A surface that mixes exposed aromatic rings with charged side chains asks two things of an antibody: it must cover the rings and replace the water it strips from the charges. A largely helical site on a STAS-like domain-containing protein from Bacillales posed this problem. All structures and affinity changes described here were computed, and none was measured.

Target sequence: MDGRLLIVKDEVDSISFNRDGDVIFDLIFSAFKRNEKVIVSFEDIYAVNTSFVNSAFIELLEFFSFEEIMKNLKFINSTKQINSTIIKRFKTEVAEKEKLQTT

Starting antibody Fv: VH: EVQLVESGGGLVQPGGSLRLSCAASGFTFGRGTMHWVRQAPGKGLEWVASIITSKGLKYYADSVKGRFTISADTSKNTAYLQMNSLRAEDTAVYYCARAVRGEGGEGSIIIKYWGQGTLVTVSS VL: DIQMTQSPSSLSASVGDRVTITCRASQSIDDLLAWYQQKPGKAPKLLIYSASSLQSGVPSRFSGSRSGTDFTLTISSLQPEDFATYYCQQDFGVTYTFGQGTKVEIK

Numbering runs sequentially along each chain; antibody residues are marked VH or VL, and unmarked residues belong to the target. At the outset, VH Ile52 and VH Ile109 lay against Phe29 and Phe63, CDR-H2 faced the acidic Asp22, Asp26 and Glu59, and VL met Lys33, Arg34 and Asn35.

The first step was VH Gly107→Asn, in CDR-H3, where the glycine backbone had hydrogen-bonded to Glu68. The substitution was expected to enhance affinity and became the current lead. Asparagine rested against Glu68 and hydrogen-bonded to both it and Ser65, suggesting that a small amide suited this polar spot.

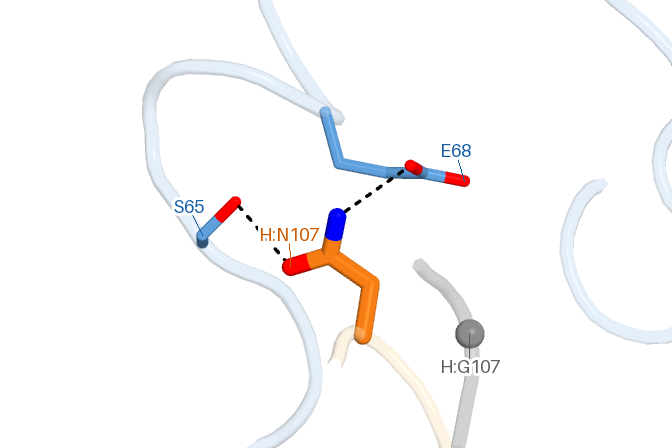
VH Gly107→Asn beside Ser65 and Glu68, with the old binder overlaid on the new pose, the old residue gray, the new one orange and target residues blue. Dashes in these pictures mark polar contacts in a single prediction; the text follows the consensus of the predictions, so the two can differ.

VH Asn107→Tyr then replaced that amide and its bonds to Ser65 and Glu68. Affinity was expected to fall. The ring reached Asn35, Phe64 and Glu68 and hydrogen-bonded to Asn72, but the Ser65 bond disappeared, as did one from VH Arg101 to the Leu61 backbone. The wider contact apparently did not repay these losses.

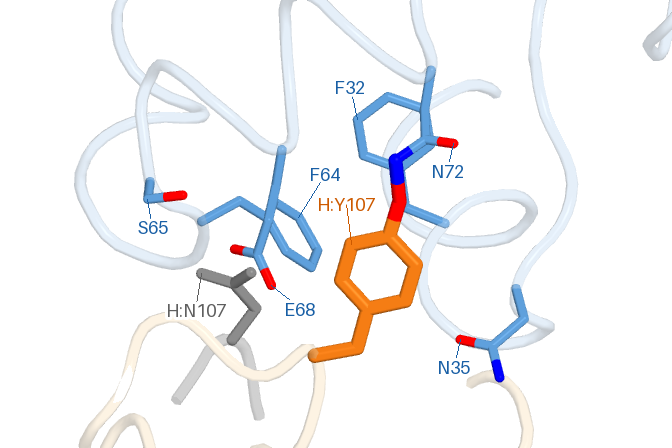
VH Asn107→Tyr near Asn35, Phe64, Glu68 and Asn72.

In CDR-L3, VL Val94→Leu lengthened a side chain that sat against Phe29 and Ser30. This was expected to reduce affinity. Leucine touched the same residues, so the contacts offered no clear explanation.

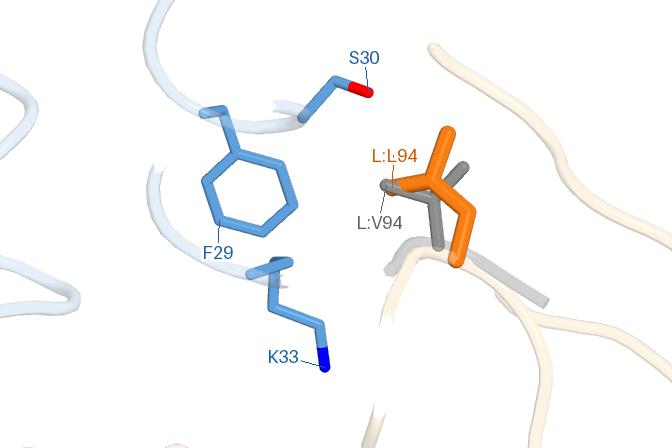
VL Val94→Leu with Phe29, Ser30 and Lys33.

VL Leu32→Phe altered a CDR-L1 residue that only grazed Lys33 and Asn35. Expected affinity stayed about the same, and leucine was kept. The ring covered Lys33, Arg34 and Asn35, but VL Asp91 lost its salt bridge to Lys33; gains and losses may have cancelled.

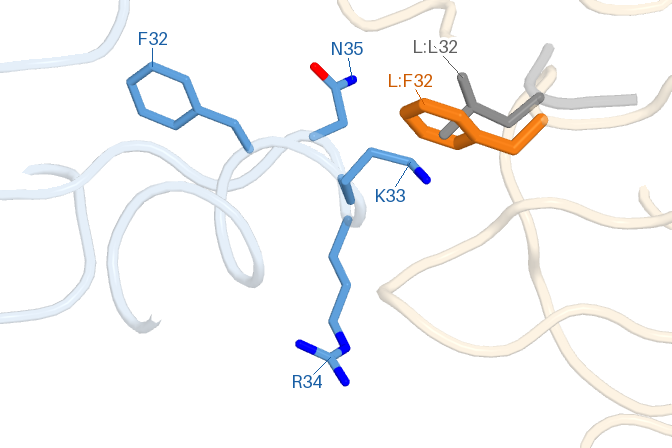
VL Leu32→Phe alongside Lys33, Arg34 and Asn35.

The next step combined VH Tyr59→Arg + VL Asp30→Ser + VL Asp31→Tyr. The original tyrosine hydrogen-bonded to Asp26, while VL Asp30 bonded to Asn35 and VL Asp31 brushed it. The set was expected to reduce affinity. Arginine formed a salt bridge with Asp26 and a hydrogen bond to Ser30, and serine kept the Asn35 bond, but the new tyrosine found no stable partner. No single substitution could be blamed.

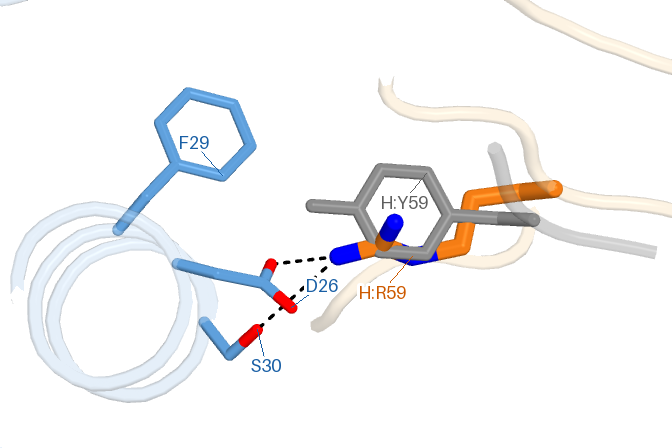
VH Tyr59→Arg near Asp26, Phe29 and Ser30.

VH Asn107→Arg put a positive charge in place of the amide bonded to Ser65 and Glu68. No appreciable change in affinity was expected, so asparagine remained. Arginine paired with Glu68, bonded to Asn35 and touched Phe64, but lost Ser65, while VH Glu106 came close to the like-charged Glu68. That repulsion may have offset the salt bridge.

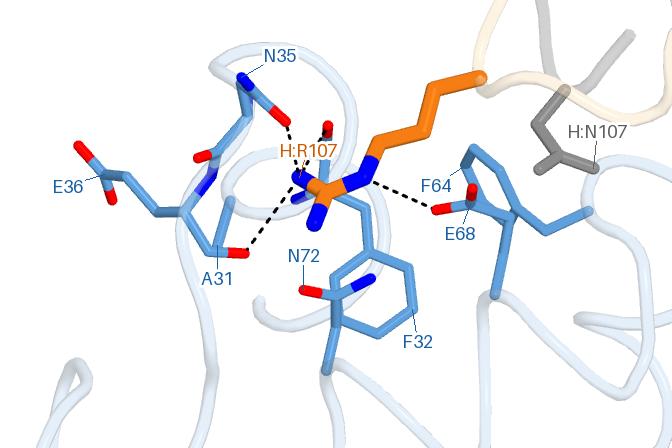
VH Asn107→Arg among Asn35, Phe64 and Glu68.

VH Leu57→Arg charged a CDR-H2 position that lay on Phe25 and Asp26. It was expected to reduce affinity sharply. Arginine formed a salt bridge with Asp26 but left Phe25; VH Ile52 also lost Phe29, and VH Lys55 its salt bridge to Glu59. Despite the nearby acids, this position probably needed a nonpolar side chain.

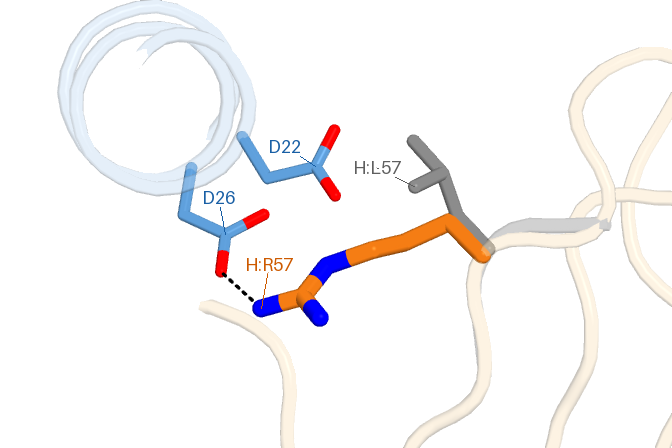
VH Leu57→Arg by Asp22 and Asp26, with the old binder overlaid on the new pose.

VH Thr33→Val + VH Leu57→Val + VL Gly93→Met changed a threonine at the fringe of Phe63, the leucine on Phe25 and Asp26, and a glycine bonded backbone to backbone with Lys33. A large loss of affinity was expected. No reliable complex emerged, leaving the cause unresolved.

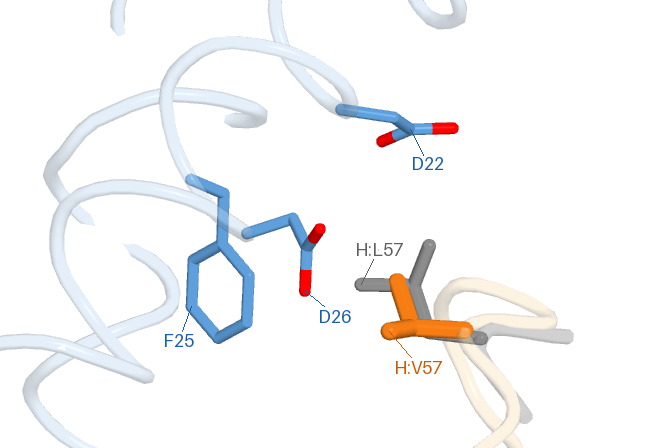
VH Leu57→Val with Asp22, Phe25 and Asp26.

Next came VH Lys55→Arg + VH Arg101→Gly + VH Asn107→Ser. The lysine bridged Asp22 and Glu59, the arginine lay on Phe63 and Phe64 and bonded to the target backbone, and the asparagine held Ser65 and Glu68. Expected affinity dropped steeply, and the binding geometry could not be modelled with confidence. Removing the extensive contacts of VH Arg101 was one plausible contributor.

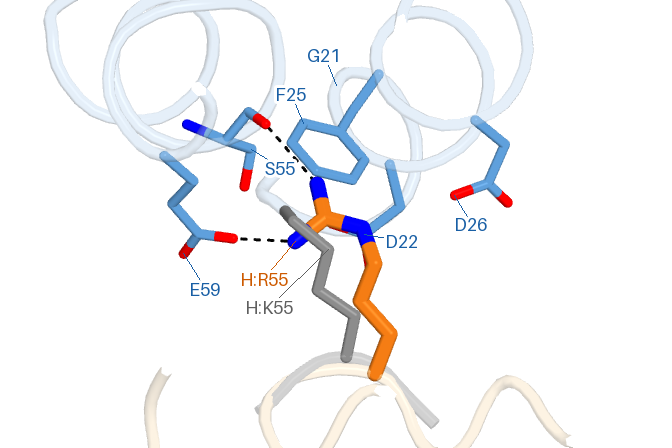
VH Lys55→Arg near Asp22, Phe25, Ser55 and Glu59.

VH Thr33→Met + VH Leu57→Ile + VH Asn107→Gly revisited the threonine near Phe63, the leucine on Phe25 and Asp26, and the asparagine bonded to Ser65 and Glu68. The combination was expected to enhance affinity and became the current lead. Methionine reached Phe29, as VH Tyr59 now did too, while isoleucine preserved the leucine's contacts and glycine scarcely touched Glu68. Fuller burial of Phe29 may have outweighed the lost hydrogen bonds, although no substitution was tested alone.

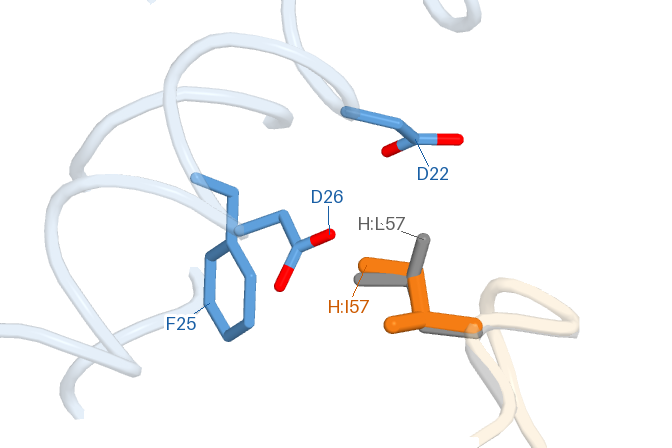
VH Leu57→Ile beside Asp22, Phe25 and Asp26.

VH Tyr59→Met removed a ring that now both bonded to Asp26 and lay against Phe29. Affinity was expected to be much lower. Methionine made no lasting contact, and VL Val94 lost Phe29 as well. Tyrosine likely suited this boundary because its hydroxyl served the acid while its ring served the aromatic patch.

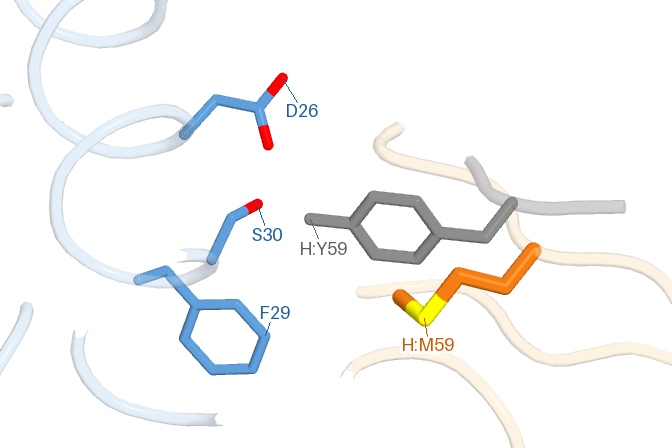
VH Tyr59→Met with Asp26, Phe29 and Ser30.

In VH Gly32→Leu + VH Ile52→Val + VH Ser54→Asn, the isoleucine had covered Phe29 and Phe63, whereas the glycine and serine had only skirted the target around Glu62. The step was expected to reduce affinity greatly. Without a dependable model of the complex, crowding by leucine and lost packing by valine were only conjectures.

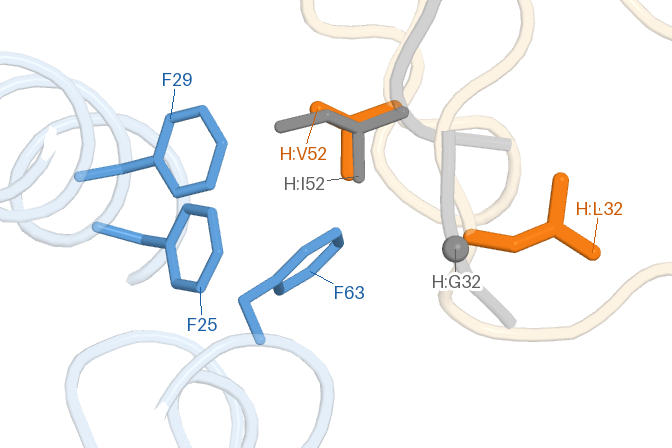
VH Ile52→Val and VH Gly32→Leu near Phe25, Phe29 and Phe63.

VL Leu32→His returned to the leucine in light contact with Lys33 and Asn35. It was expected to enhance affinity and was carried into the current lead. Histidine both lay against Asn35 and hydrogen-bonded to it, which phenylalanine's ring could not do, and this may explain their different outcomes. Elsewhere, VH Glu106 gained a salt bridge to Lys71 and VH Ile109 reached Lys33, although VL Asp91 again lost its salt bridge.

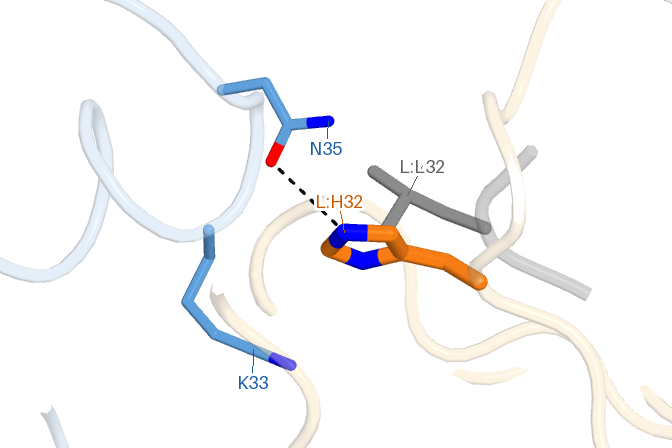
VL Leu32→His next to Lys33 and Asn35.

VH Ile57→Val + VL Phe92→Val + VL Tyr96→Ile shrank residues that respectively covered Phe25 and Asp26, rested on Arg34, and grazed Lys33. A marked reduction in affinity was expected. VH Val57 no longer reached Phe25, VL Val92 barely met Arg34, and VL Ile96 had no consistent contact. The combined loss of packing was the likely cause.

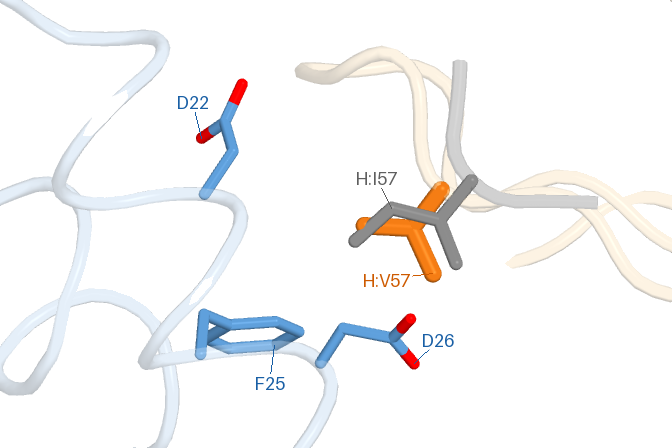
VH Ile57→Val near Asp22, Phe25 and Asp26.

VH Lys55→Arg was then made alone. Besides bridging Asp22 and Glu59, the lysine lay along Phe25 and hydrogen-bonded to the Ser55 backbone. Though it conserved charge, the substitution was expected to reduce affinity severely. Arginine kept both salt bridges but lost Phe25 and Ser55, suggesting that its broad guanidinium group fitted less well than lysine's compact tip.

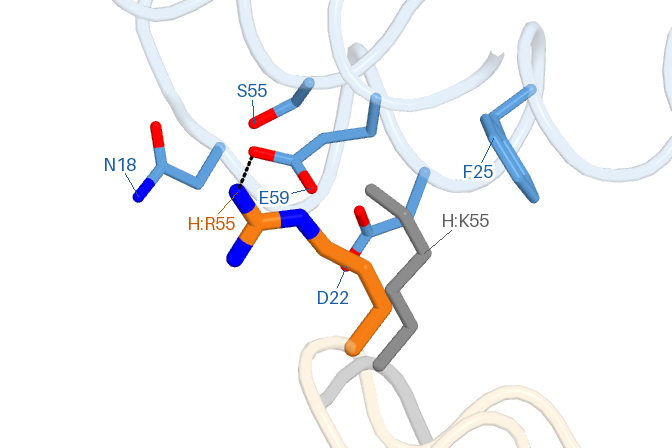
VH Lys55→Arg with Asp22, Phe25, Ser55 and Glu59.

VH Lys55→Arg + VH Glu106→Asp + VL Tyr96→Arg changed the same lysine, a glutamate bonded to Lys71 and Asn72, and the tyrosine grazing Lys33. Expected affinity again fell far below the current lead's. The shorter aspartate lost both bonds, and VL Arg96 found no steady partner. This time VH Arg55 retained the Phe25 and Ser55 contacts, so losing them might not fully explain its poor showing alone.

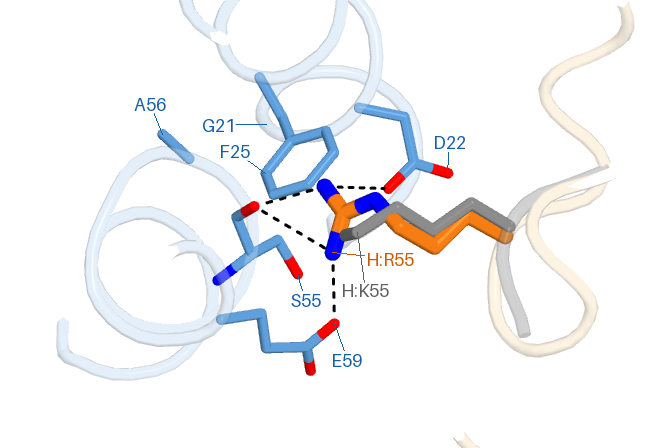
VH Lys55→Arg among Asp22, Phe25, Ser55 and Glu59.

VH Ile52→Phe + VL Val94→Ser + VL Tyr96→Glu replaced the isoleucine on Phe29 and Phe63, the valine on Phe29 and Ser30, and the tyrosine near Lys33. Together they were expected to reduce affinity. Phenylalanine added contact with Phe25, but serine and VH Tyr59 both lost Phe29, and glutamate formed no salt bridge with Lys33. Uncovering part of Phe29 may have cost more than the larger ring gained.

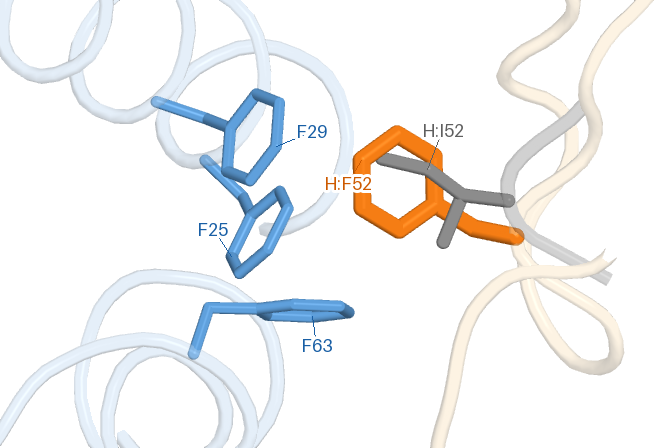
VH Ile52→Phe against Phe25, Phe29 and Phe63.

VL Tyr96→Trp enlarged the ring at the edge of Lys33. It was expected to leave affinity essentially unchanged, and tyrosine was retained. Tryptophan made equally little contact, consistent with a peripheral position.

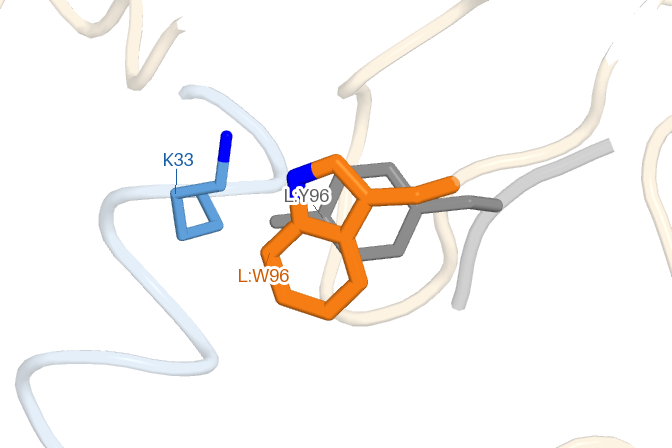
VL Tyr96→Trp near Lys33.

The best design overall therefore carried VH Thr33→Met + VH Leu57→Ile + VL Leu32→His, with VH position 107 back at glycine. Its interface was modelled with confidence, and its expected affinity was far higher than that of the starting antibody.

Final antibody Fv: VH: EVQLVESGGGLVQPGGSLRLSCAASGFTFGRGMMHWVRQAPGKGLEWVASIITSKGIKYYADSVKGRFTISADTSKNTAYLQMNSLRAEDTAVYYCARAVRGEGGEGSIIIKYWGQGTLVTVSS VL: DIQMTQSPSSLSASVGDRVTITCRASQSIDDHLAWYQQKPGKAPKLLIYSASSLQSGVPSRFSGSRSGTDFTLTISSLQPEDFATYYCQQDFGVTYTFGQGTKVEIK

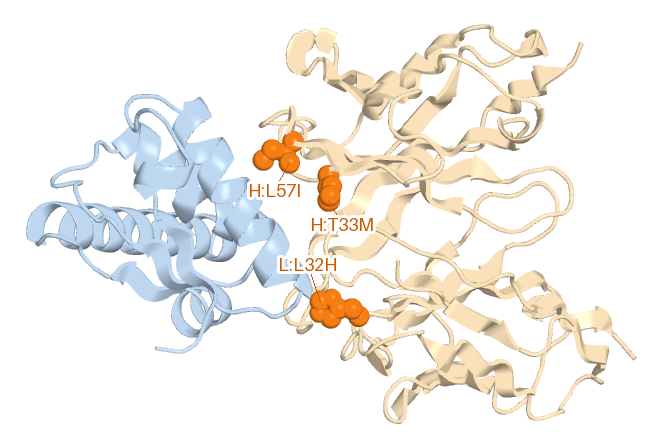
The final complex, with the target pale blue, the antibody pale orange and side chains that differ from the start as orange spheres.

The predictions favored nonpolar cover over Phe25, Phe29 and Phe63, supplied by VH Met33, VH Ile52, VH Ile57, VH Ile109 and VL Val94. Where these rings bordered acids, they favored side chains with both a nonpolar body and a polar tip: VH Lys55 between Asp22 and Glu59, and VH Tyr59 at Asp26. At Asn35 they preferred the hydrogen-bonding ring of VL His32. VH Arg101 on Phe63 and Phe64, VH Glu106 at Lys71 and VL Phe92 on Arg34 completed the modelled interface, although none was changed in isolation. VH position 107 accommodated glycine, asparagine or arginine.

The predictions argued against arginine at VH 55 or VH 57, methionine at VH 59, tyrosine at VH 107, leucine at VL 94, and shrinking several packing residues together. On this target, a new salt bridge was not enough by itself to raise expected affinity; the favored binder kept the aromatic patch covered while satisfying the polar groups around it.